Antibody Fv variants against a bacterial metallopeptidase family protein

The target is a bacterial metallopeptidase family protein, whose residues carry no prefix: MTRLSFPAFRTLADRLADELPPDLTRNLNGGILAVPKRVKRGGYWILGEYVEDLMGRTVYLYHGSFRELFAGEPREVWEEEIRETLMHELTHHLEALAGVDDLGQAEEEEFGPL

The starting Fv, numbered sequentially along its heavy (H:) and light (L:) chains, is: VH: QVQLQESGPGLVKPSETLSLTCTVSGFSVTDYPLHWVRQAPGKGLEWLGVIRGDASTLYNTPFTSRLTISVDTSKNQFSLKLSSVTAADTAVYYCARLKQKALDHWGQGTLVTVSS VL: EIVLTQSPDFQSVTPKEKVTITCRASQSIGYFLHWYQQKPDQSPKLLIKHADTLMSGIPSRFSGSGSGTDFTLTINSLEAEDAATYYCQQINPSGLTFGQGTKLEIK

The two are predicted to dock like this:
């Protein structure tokens, strides 16, 4: 069984985030936060999300969504998918810092309390 | 060496405006959400509000009609104004920084007494 | 508004004993519950973030646990310097709230 527990996923996500070039996380004051829930939109599992609100600029990684898509996959697959998700969401962060308005829509997506 | 320091008058007369400034060093006021919290003598912590670098704010509901939080990026400061004060507004006022959803650094606090 | 209710309000404790303080949220807040220590005449100090992550420089006798609505701060083998008031805190898009506080005294 290669299903990562939430604590293991959180530890892995933290290590992979620390490996990123510092410029990618500049002013990401909410940090990169793993959460245990799963999120589904339009028939697709959402693995991560960039959110800008009064709590700051945060990238969320949804462990429950990873489990839905990657349960049974080797740890190396989980690592690569976390990296890809981080890079995707950090692209939104970099666009927001550059003043591109495409990211205003992310603040309207609701998760409910975590 | 992150630091926050509150400053302002320690005595304010009833019905006047309480005005405080938090001077920030070790980071820019635009980099983190910044909060005001107060504590009446012998009481618990009470959140007043937050400001972001884009100057957007959220105030605790009881204070929405009296509270203004503002930022001065050129001085690396943010400020509190609380109008129409009464003795119930006597408290130690703290500024604090939000990081990863927690208030990780706090000022020393400044006591403001509302008295005639 | 999310209400945080701490228990107990006050506790007098013998040194070296284990202390448990609880915080209950009125609705689920996931793991995003934080603990602060405030000694007399000092500003609050962040002890634990995200329910269980001990801040750098905080003694290992402090620990936190819980998720959802029920959270616990534990002090294993209380020291005299731990006499303080302890607060829990959460933040969400609607605002920030603190628990009412738990005062610990050494006897």
């Amino acid at each position: 069984m290669t299903r990562l527990s939430f604590p293991a996923f959180r530890t892995l996500a933290d290590r992979l985030a620390d490996e990123l070039p510092p410029d990618l996380t500049r002013n990401l004051n909410g940090g990169i936060l793993a959460v245990p829930k799963r999120v589904k939109r339009g028939g697709y599992w959402i693995l991560g999300e960039y959110v800008e609100d009064l709590m700051g600029r945060t990238v969320y990684l949804y462990h429950g969504s990873f489990r839905e898509l990657f349960a049974g996959e080797p740890r190396e697959v989980w690592e690569e998918e976390i990296r890809e998700t981080l890079m995707h969401e950090l692209t939104h962060h970099l666009e927001a810092l550059a003043g591109v308005d495409d990211l205003g829509q992310a603040e309207e997506e609701e998760f409910g309390p975590l | 060496q992150v630091q926050l320091q509150e400053s302002g008058p320690g005595l304010v007369k009833p019905s006047e405006t309480l005005s405080l400034t938090c001077t920030v060093s070790g980071f820019s006021v635009t980099d983190y959400p910044l909060h005001w919290v107060r504590q009446a003598p012998g009481k618990g912590l009470e959140w007043l509000g937050v400001i972001r670098g884009d100057a957007s704010t959220l105030y605790n509901t009881p204070f929405t009609s009296r509270l203004t939080i503002s930022v001065d990026t050129s001085k690396n400061q943010f400020s509190l104004k609380l109008s129409s004060v009464t003795a119930a507004d006597t408290a130690v006022y703290y500024c604090a920084r939000l990081k990863q959803k927690a208030l990780d650094h706090w000022g020393q606090g400044t006591l403001v007494t509302v008295s005639s | 508004e999310i209400v945080l209710t701490q228990s107990p309000d006050f506790q007098s404790v013998t040194p070296k004993e284990k202390v448990t303080i609880t915080c209950r949220a009125s609705q689920s807040i996931g793991y995003f519950l934080h603990w602060y220590q405030q000694k007399p005449d000092q500003s609050p100090k962040l002890l634990i973030k995200h329910a269980d992550t001990l801040m750098s420089g905080i003694p290992s006798r402090f620990s936190g646990s819980g998720s959802g609505t029920d959270f616990t701060l534990t002090i294993n083998s209380l020291e005299a310097e731990d006499a303080a008031t302890y607060y829990c805190q959460q933040i969400n898009p609607s605002g920030l709230t603190f628990g009412q506080g738990t005062k610990l005294e050494i006897k």

Every structure and binding outcome here comes from prediction, and none has been measured.

The first design, L:Y31W in CDR-L1, is predicted to be very harmful. The tyrosine rests against F6 on a target helix, whereas with tryptophan the Fv cannot be placed reliably. The larger ring may not fit there.

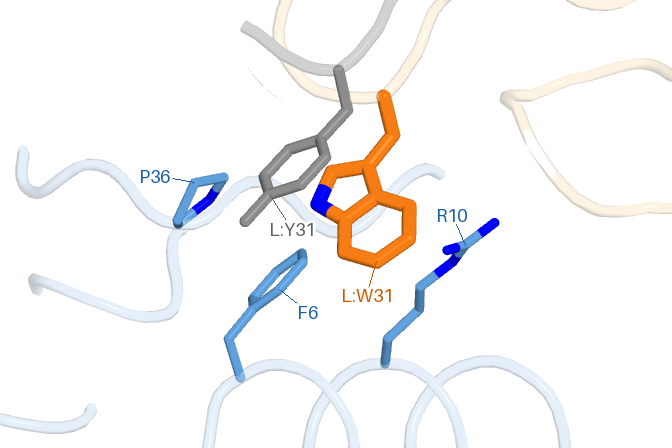
L:Y31W near F6, R10 and P36, with the old side chain gray, the new one orange and target residues blue. Throughout, dashed lines are the polar contacts of just the one model drawn; a bond that most other predictions lack is treated as absent in the text.

With H:P33Q in CDR-H1, predicted affinity is far lower than for the starting Fv. The proline lies against M55 and G56 in a target loop, and glutamine yields no dependable complex. A flexible polar chain is probably a poor substitute for a compact ring beside methionine.

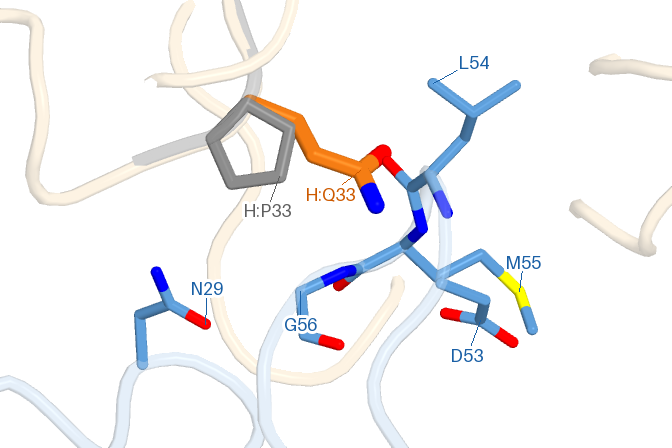
H:P33Q laid onto the earlier pose, with N29, D53, L54, M55 and G56.

H:R52Y+L:Y31L is predicted to be strongly deleterious. In CDR-H2, the arginine forms a salt bridge with E52, hydrogen-bonds to the D53 backbone and contacts L54, while the light-chain tyrosine offers F6 an aromatic partner. With both replaced, no trustworthy pose emerges, and this design alone cannot apportion the blame.

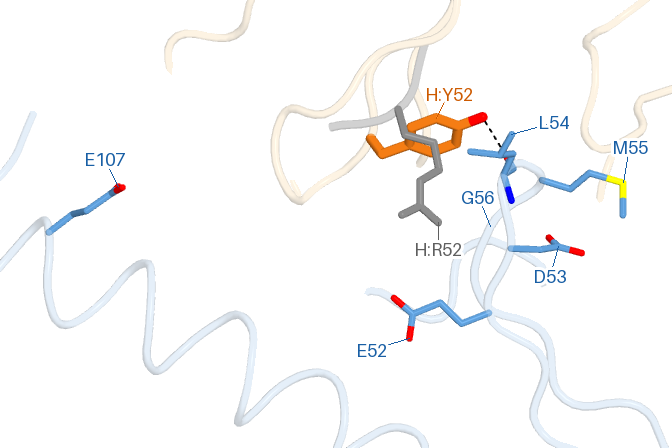
H:R52Y with E52, D53, L54, M55, G56 and E107.

L:D52Q in CDR-L2 is predicted to be harmful. The aspartate forms a salt bridge with the helical residue R10, which glutamine only grazes. The negative charge seems to supply something that a neutral amide cannot.

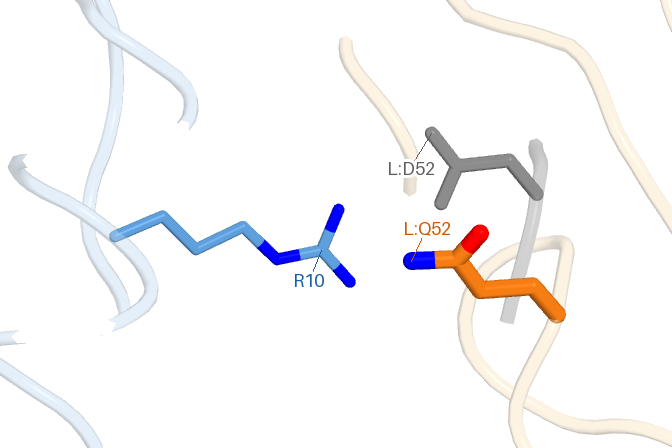
L:D52Q beside R10.

H:D54K in CDR-H2 is predicted to be beneficial, and this design replaces the start as the incumbent. Neither side chain keeps a steady contact with the target. The one new contact brings H:R52 close to the similarly charged R57, which should hardly help, so the contacts do not explain the gain.

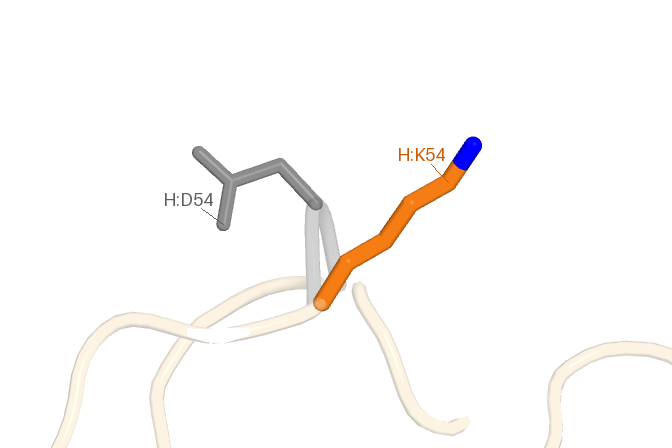
H:D54K, with no target residue close enough to draw.

Added to that incumbent, H:Y32F in CDR-H1 is predicted to be neutral and is not kept. Either ring leans against N29 in a target loop, suggesting that the hydroxyl contributes little.

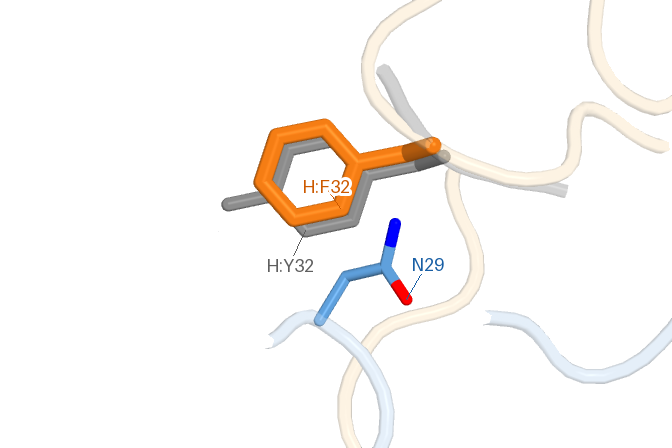
H:Y32F beside N29.

Predicted affinity is lower with H:L98I in CDR-H3. Leucine sits snugly against M55, but isoleucine scarcely reaches it. The two are equal in size and both hydrophobic, so shape is the likely issue: branching nearer the backbone leaves less bulk at the tip.

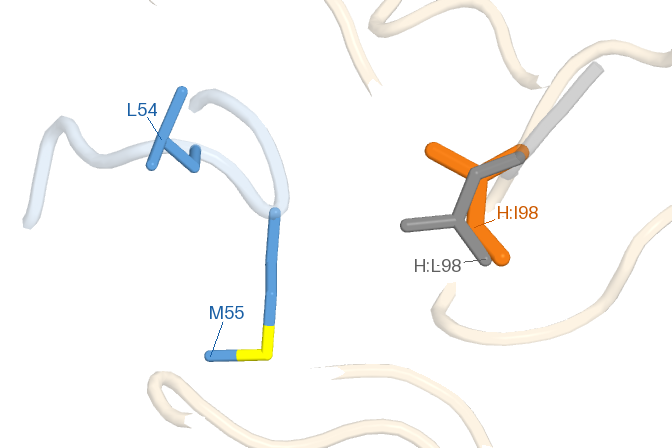
H:L98I with L54 and M55.

L:D52G+L:N92P is predicted to be deleterious. Glycine gives up the salt bridge to R10, and proline in CDR-L3 loses the asparagine's glancing contact with M55. A new hydrogen bond from H:K101 to T58 does not compensate. The missing charge is a plausible cause, as with L:D52Q, although proline may also strain its loop.

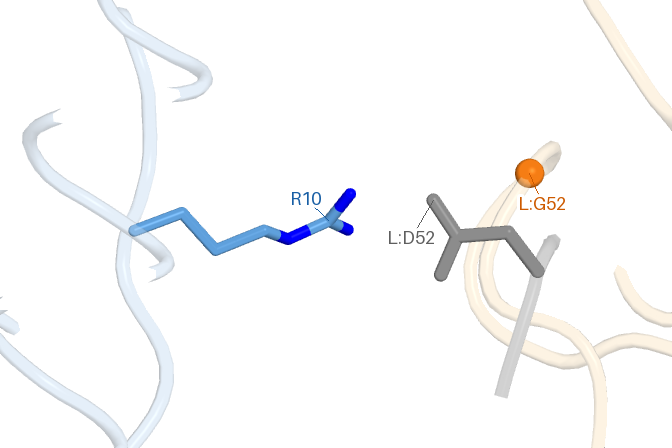
L:D52G beside R10.

H:D31T in CDR-H1 is predicted to be harmful. The backbone hydrogen bond to N29 survives, as it needs no particular side chain. Elsewhere, H:P33 loses contact with L54 and L:T53 gains a hydrogen bond to R10. These indirect shifts offer no clear explanation.

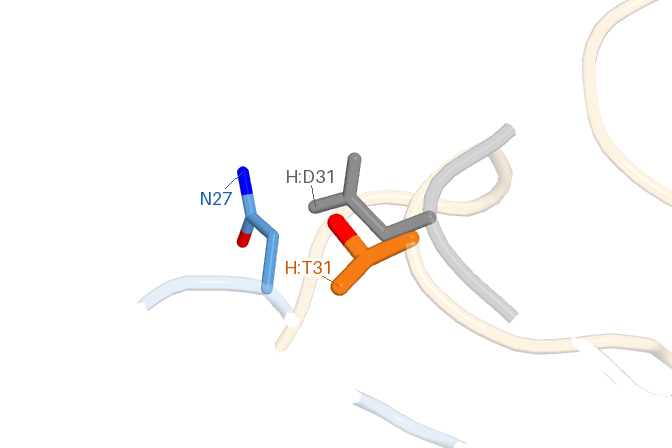
H:D31T near N27.

With H:L98S+H:K99G in CDR-H3, predicted affinity is lower. Serine abandons the leucine's contact with M55 and only brushes N29, as H:99 does both before and after. H:P33 comes away from L54 and G56, although H:V50 now meets M55 and H:K101 hydrogen-bonds to T58. Poorer packing at H:98 would agree with the isoleucine result, but glycine's flexibility could contribute too.

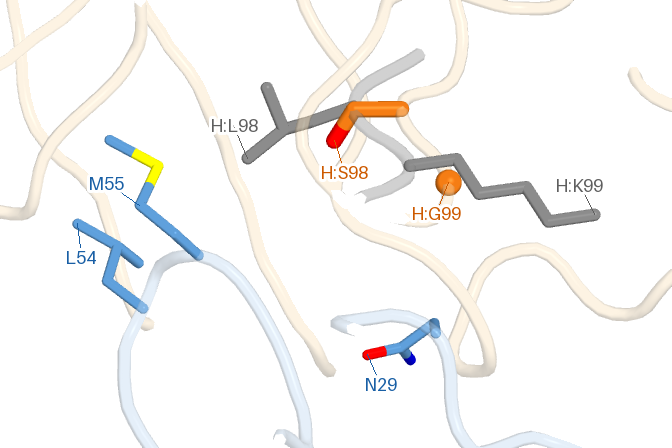
H:L98S+H:K99G with N29, L54 and M55.

H:R52Y+L:I91V is predicted to be helpful, and both substitutions join H:D54K in the incumbent. Beforehand, the arginine contacts E52 and L54 and hydrogen-bonds to the D53 backbone, but sits near the positive R57. Tyrosine instead hydrogen-bonds to R57 and N29 and lies across L54 and G56. In CDR-L3, the smaller valine still contacts M55, now joined by H:H35 and H:V50, while H:K101 gains a hydrogen bond to T58. Relief of charge repulsion and a fuller enclosure of M55 are both plausible, and neither substitution can take sole credit. Since H:Y52 is accommodated here, suspicion for the earlier loss with H:R52Y+L:Y31L shifts toward the leucine, though the backgrounds differ.

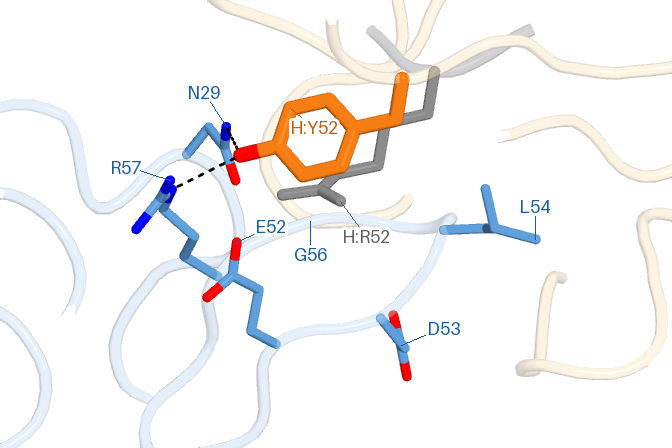
H:R52Y with N29, E52, D53, L54, G56 and R57.

H:P33M+H:Q100L is predicted to be severely deleterious. Locally, little seems amiss: methionine retains M55 and G56 and adds L54, while leucine in CDR-H3 preserves the main-chain hydrogen bond with N29 and the contact with G30. However, H:H35 and H:V50 both lose M55. The longer side chain at H:33 may disturb that pocket, consistent with the glutamine result, but H:Q100L cannot be excluded.

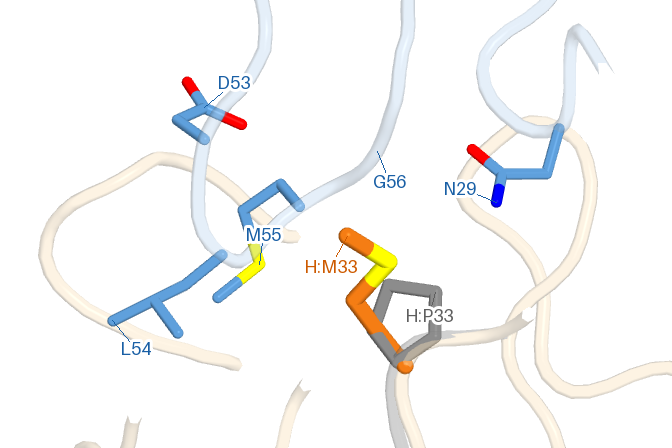
H:P33M with N29, D53, L54, M55 and G56.

For H:L98R+L:Y31W, predicted affinity is far lower, and the Fv docks differently. In the incumbent, H:L98 meets M55, while L:Y31 contacts F6 and R10 and hydrogen-bonds to the A34 backbone. Arginine instead reaches the target's C-terminus, bonding to the P113 backbone and touching L114, and tryptophan lands on the strand residues L33, V35 and Y60. A charge probably suits the M55 pocket poorly, and the tryptophan is already predicted to be very harmful alone.

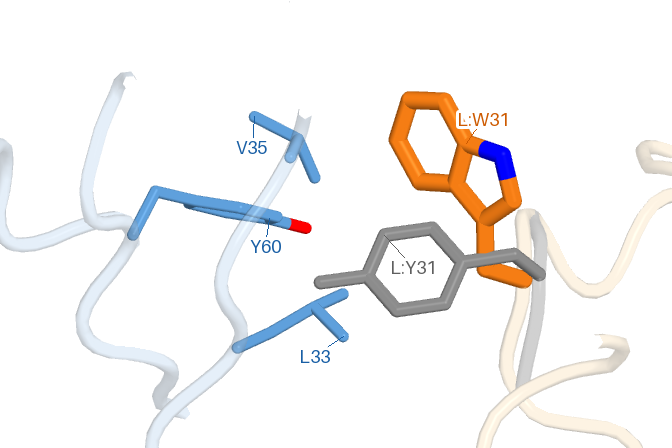
L:Y31W with L33, V35 and Y60, the old binder laid onto the new pose.

L:G30Y in CDR-L1 gives higher predicted affinity and is carried into the incumbent. Glycine has no lasting contact with the target, whereas tyrosine covers V35 and P36, where a strand runs into a loop. The ring appears to extend the interface over nonpolar surface while leaving the existing contacts intact.

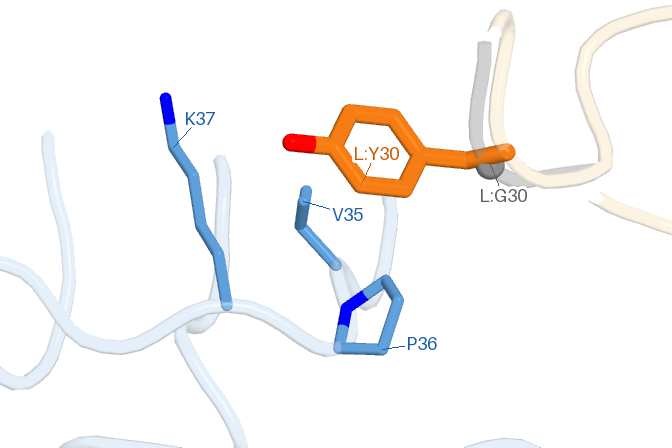
L:G30Y with V35, P36 and K37.

H:Y32F+H:K99R is predicted to be harmless, without displacing the incumbent. Phenylalanine again keeps the ring against N29, and arginine, like lysine, merely skims that residue. H:P33 gains L54 while H:Q100 loses G30. Both substitutions conserve the side chain's character, which may be why so little changes overall.

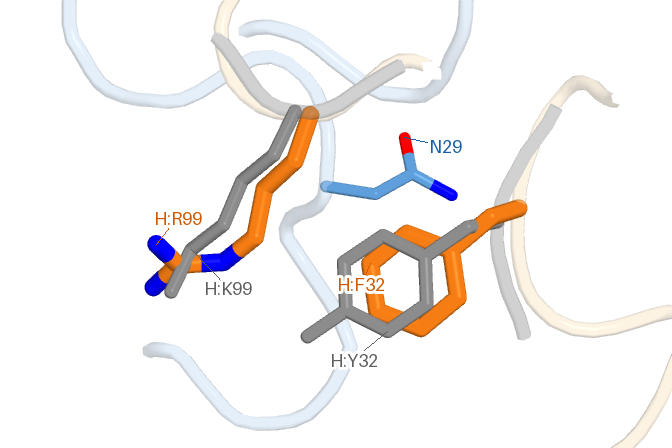
H:Y32F+H:K99R beside N29.

H:Y52T is predicted to be neutral, so the incumbent keeps its tyrosine. Threonine holds on to L54 but loses G56 and the hydrogen bonds to N29 and R57. Meanwhile, H:K54 forms a salt bridge with E52, and H:K101 hydrogen-bonds to the M55 backbone. Either these compensate, or the tyrosine's hydrogen bonds matter less than the absence of arginine beside R57.

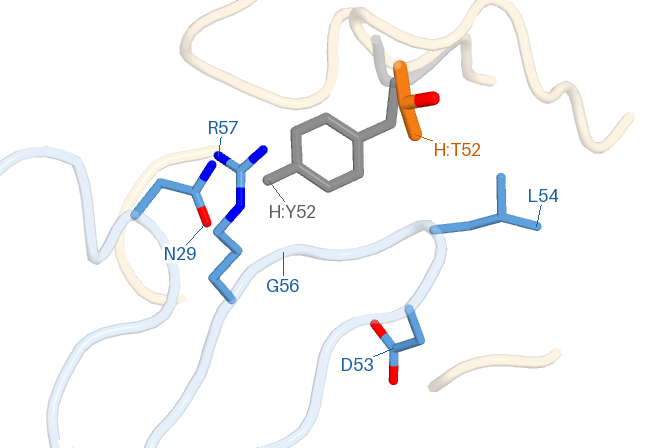
H:Y52T with N29, D53, L54, G56 and R57.

The best design overall is H:R52Y+H:D54K+L:G30Y+L:I91V, with far higher predicted affinity than the start: VH: QVQLQESGPGLVKPSETLSLTCTVSGFSVTDYPLHWVRQAPGKGLEWLGVIYGKASTLYNTPFTSRLTISVDTSKNQFSLKLSSVTAADTAVYYCARLKQKALDHWGQGTLVTVSS VL: EIVLTQSPDFQSVTPKEKVTITCRASQSIYYFLHWYQQKPDQSPKLLIKHADTLMSGIPSRFSGSGSGTDFTLTINSLEAEDAATYYCQQVNPSGLTFGQGTKLEIK

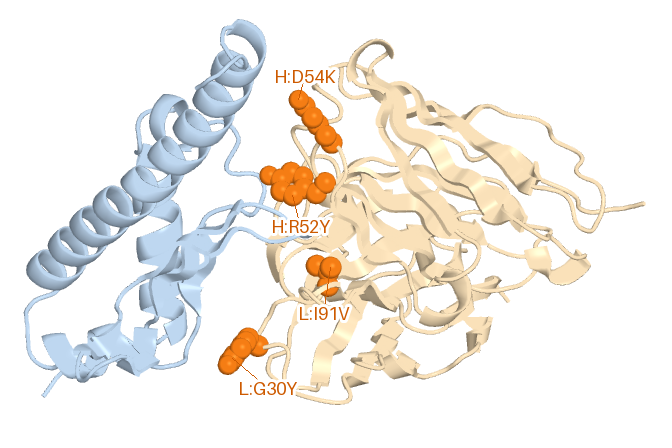
The final complex, with the target pale blue, the binder pale orange and side chains that differ from the start as orange spheres.

The predictions favor a binder that closely surrounds M55, using H:P33, H:H35, H:V50, H:L98 and L:V91. Proline at H:33 and leucine at H:98 are worth preserving, since every design replacing either fares worse, even with a change as modest as leucine to isoleucine. Beside this pocket, H:52 suits an uncharged side chain that contacts L54, either tyrosine or threonine, and H:54 does better with lysine than aspartate, for uncertain reasons. N29 is held by backbone hydrogen bonds from H:D31 and H:Q100 and by a ring at H:32, where tyrosine and phenylalanine serve equally. At H:31, aspartate is preferred to threonine.

On the light chain, the predictions favor a run of aromatic residues: L:Y30 over V35 and P36, L:Y31 against F6, R10 and A34, and L:F32, which is never varied, against L33 and V35. They also favor a negative charge at L:52 facing R10. The changes to avoid are removing that charge, putting tryptophan or probably leucine at L:31, and bringing long or polar replacements into the M55 pocket at H:33 or H:98.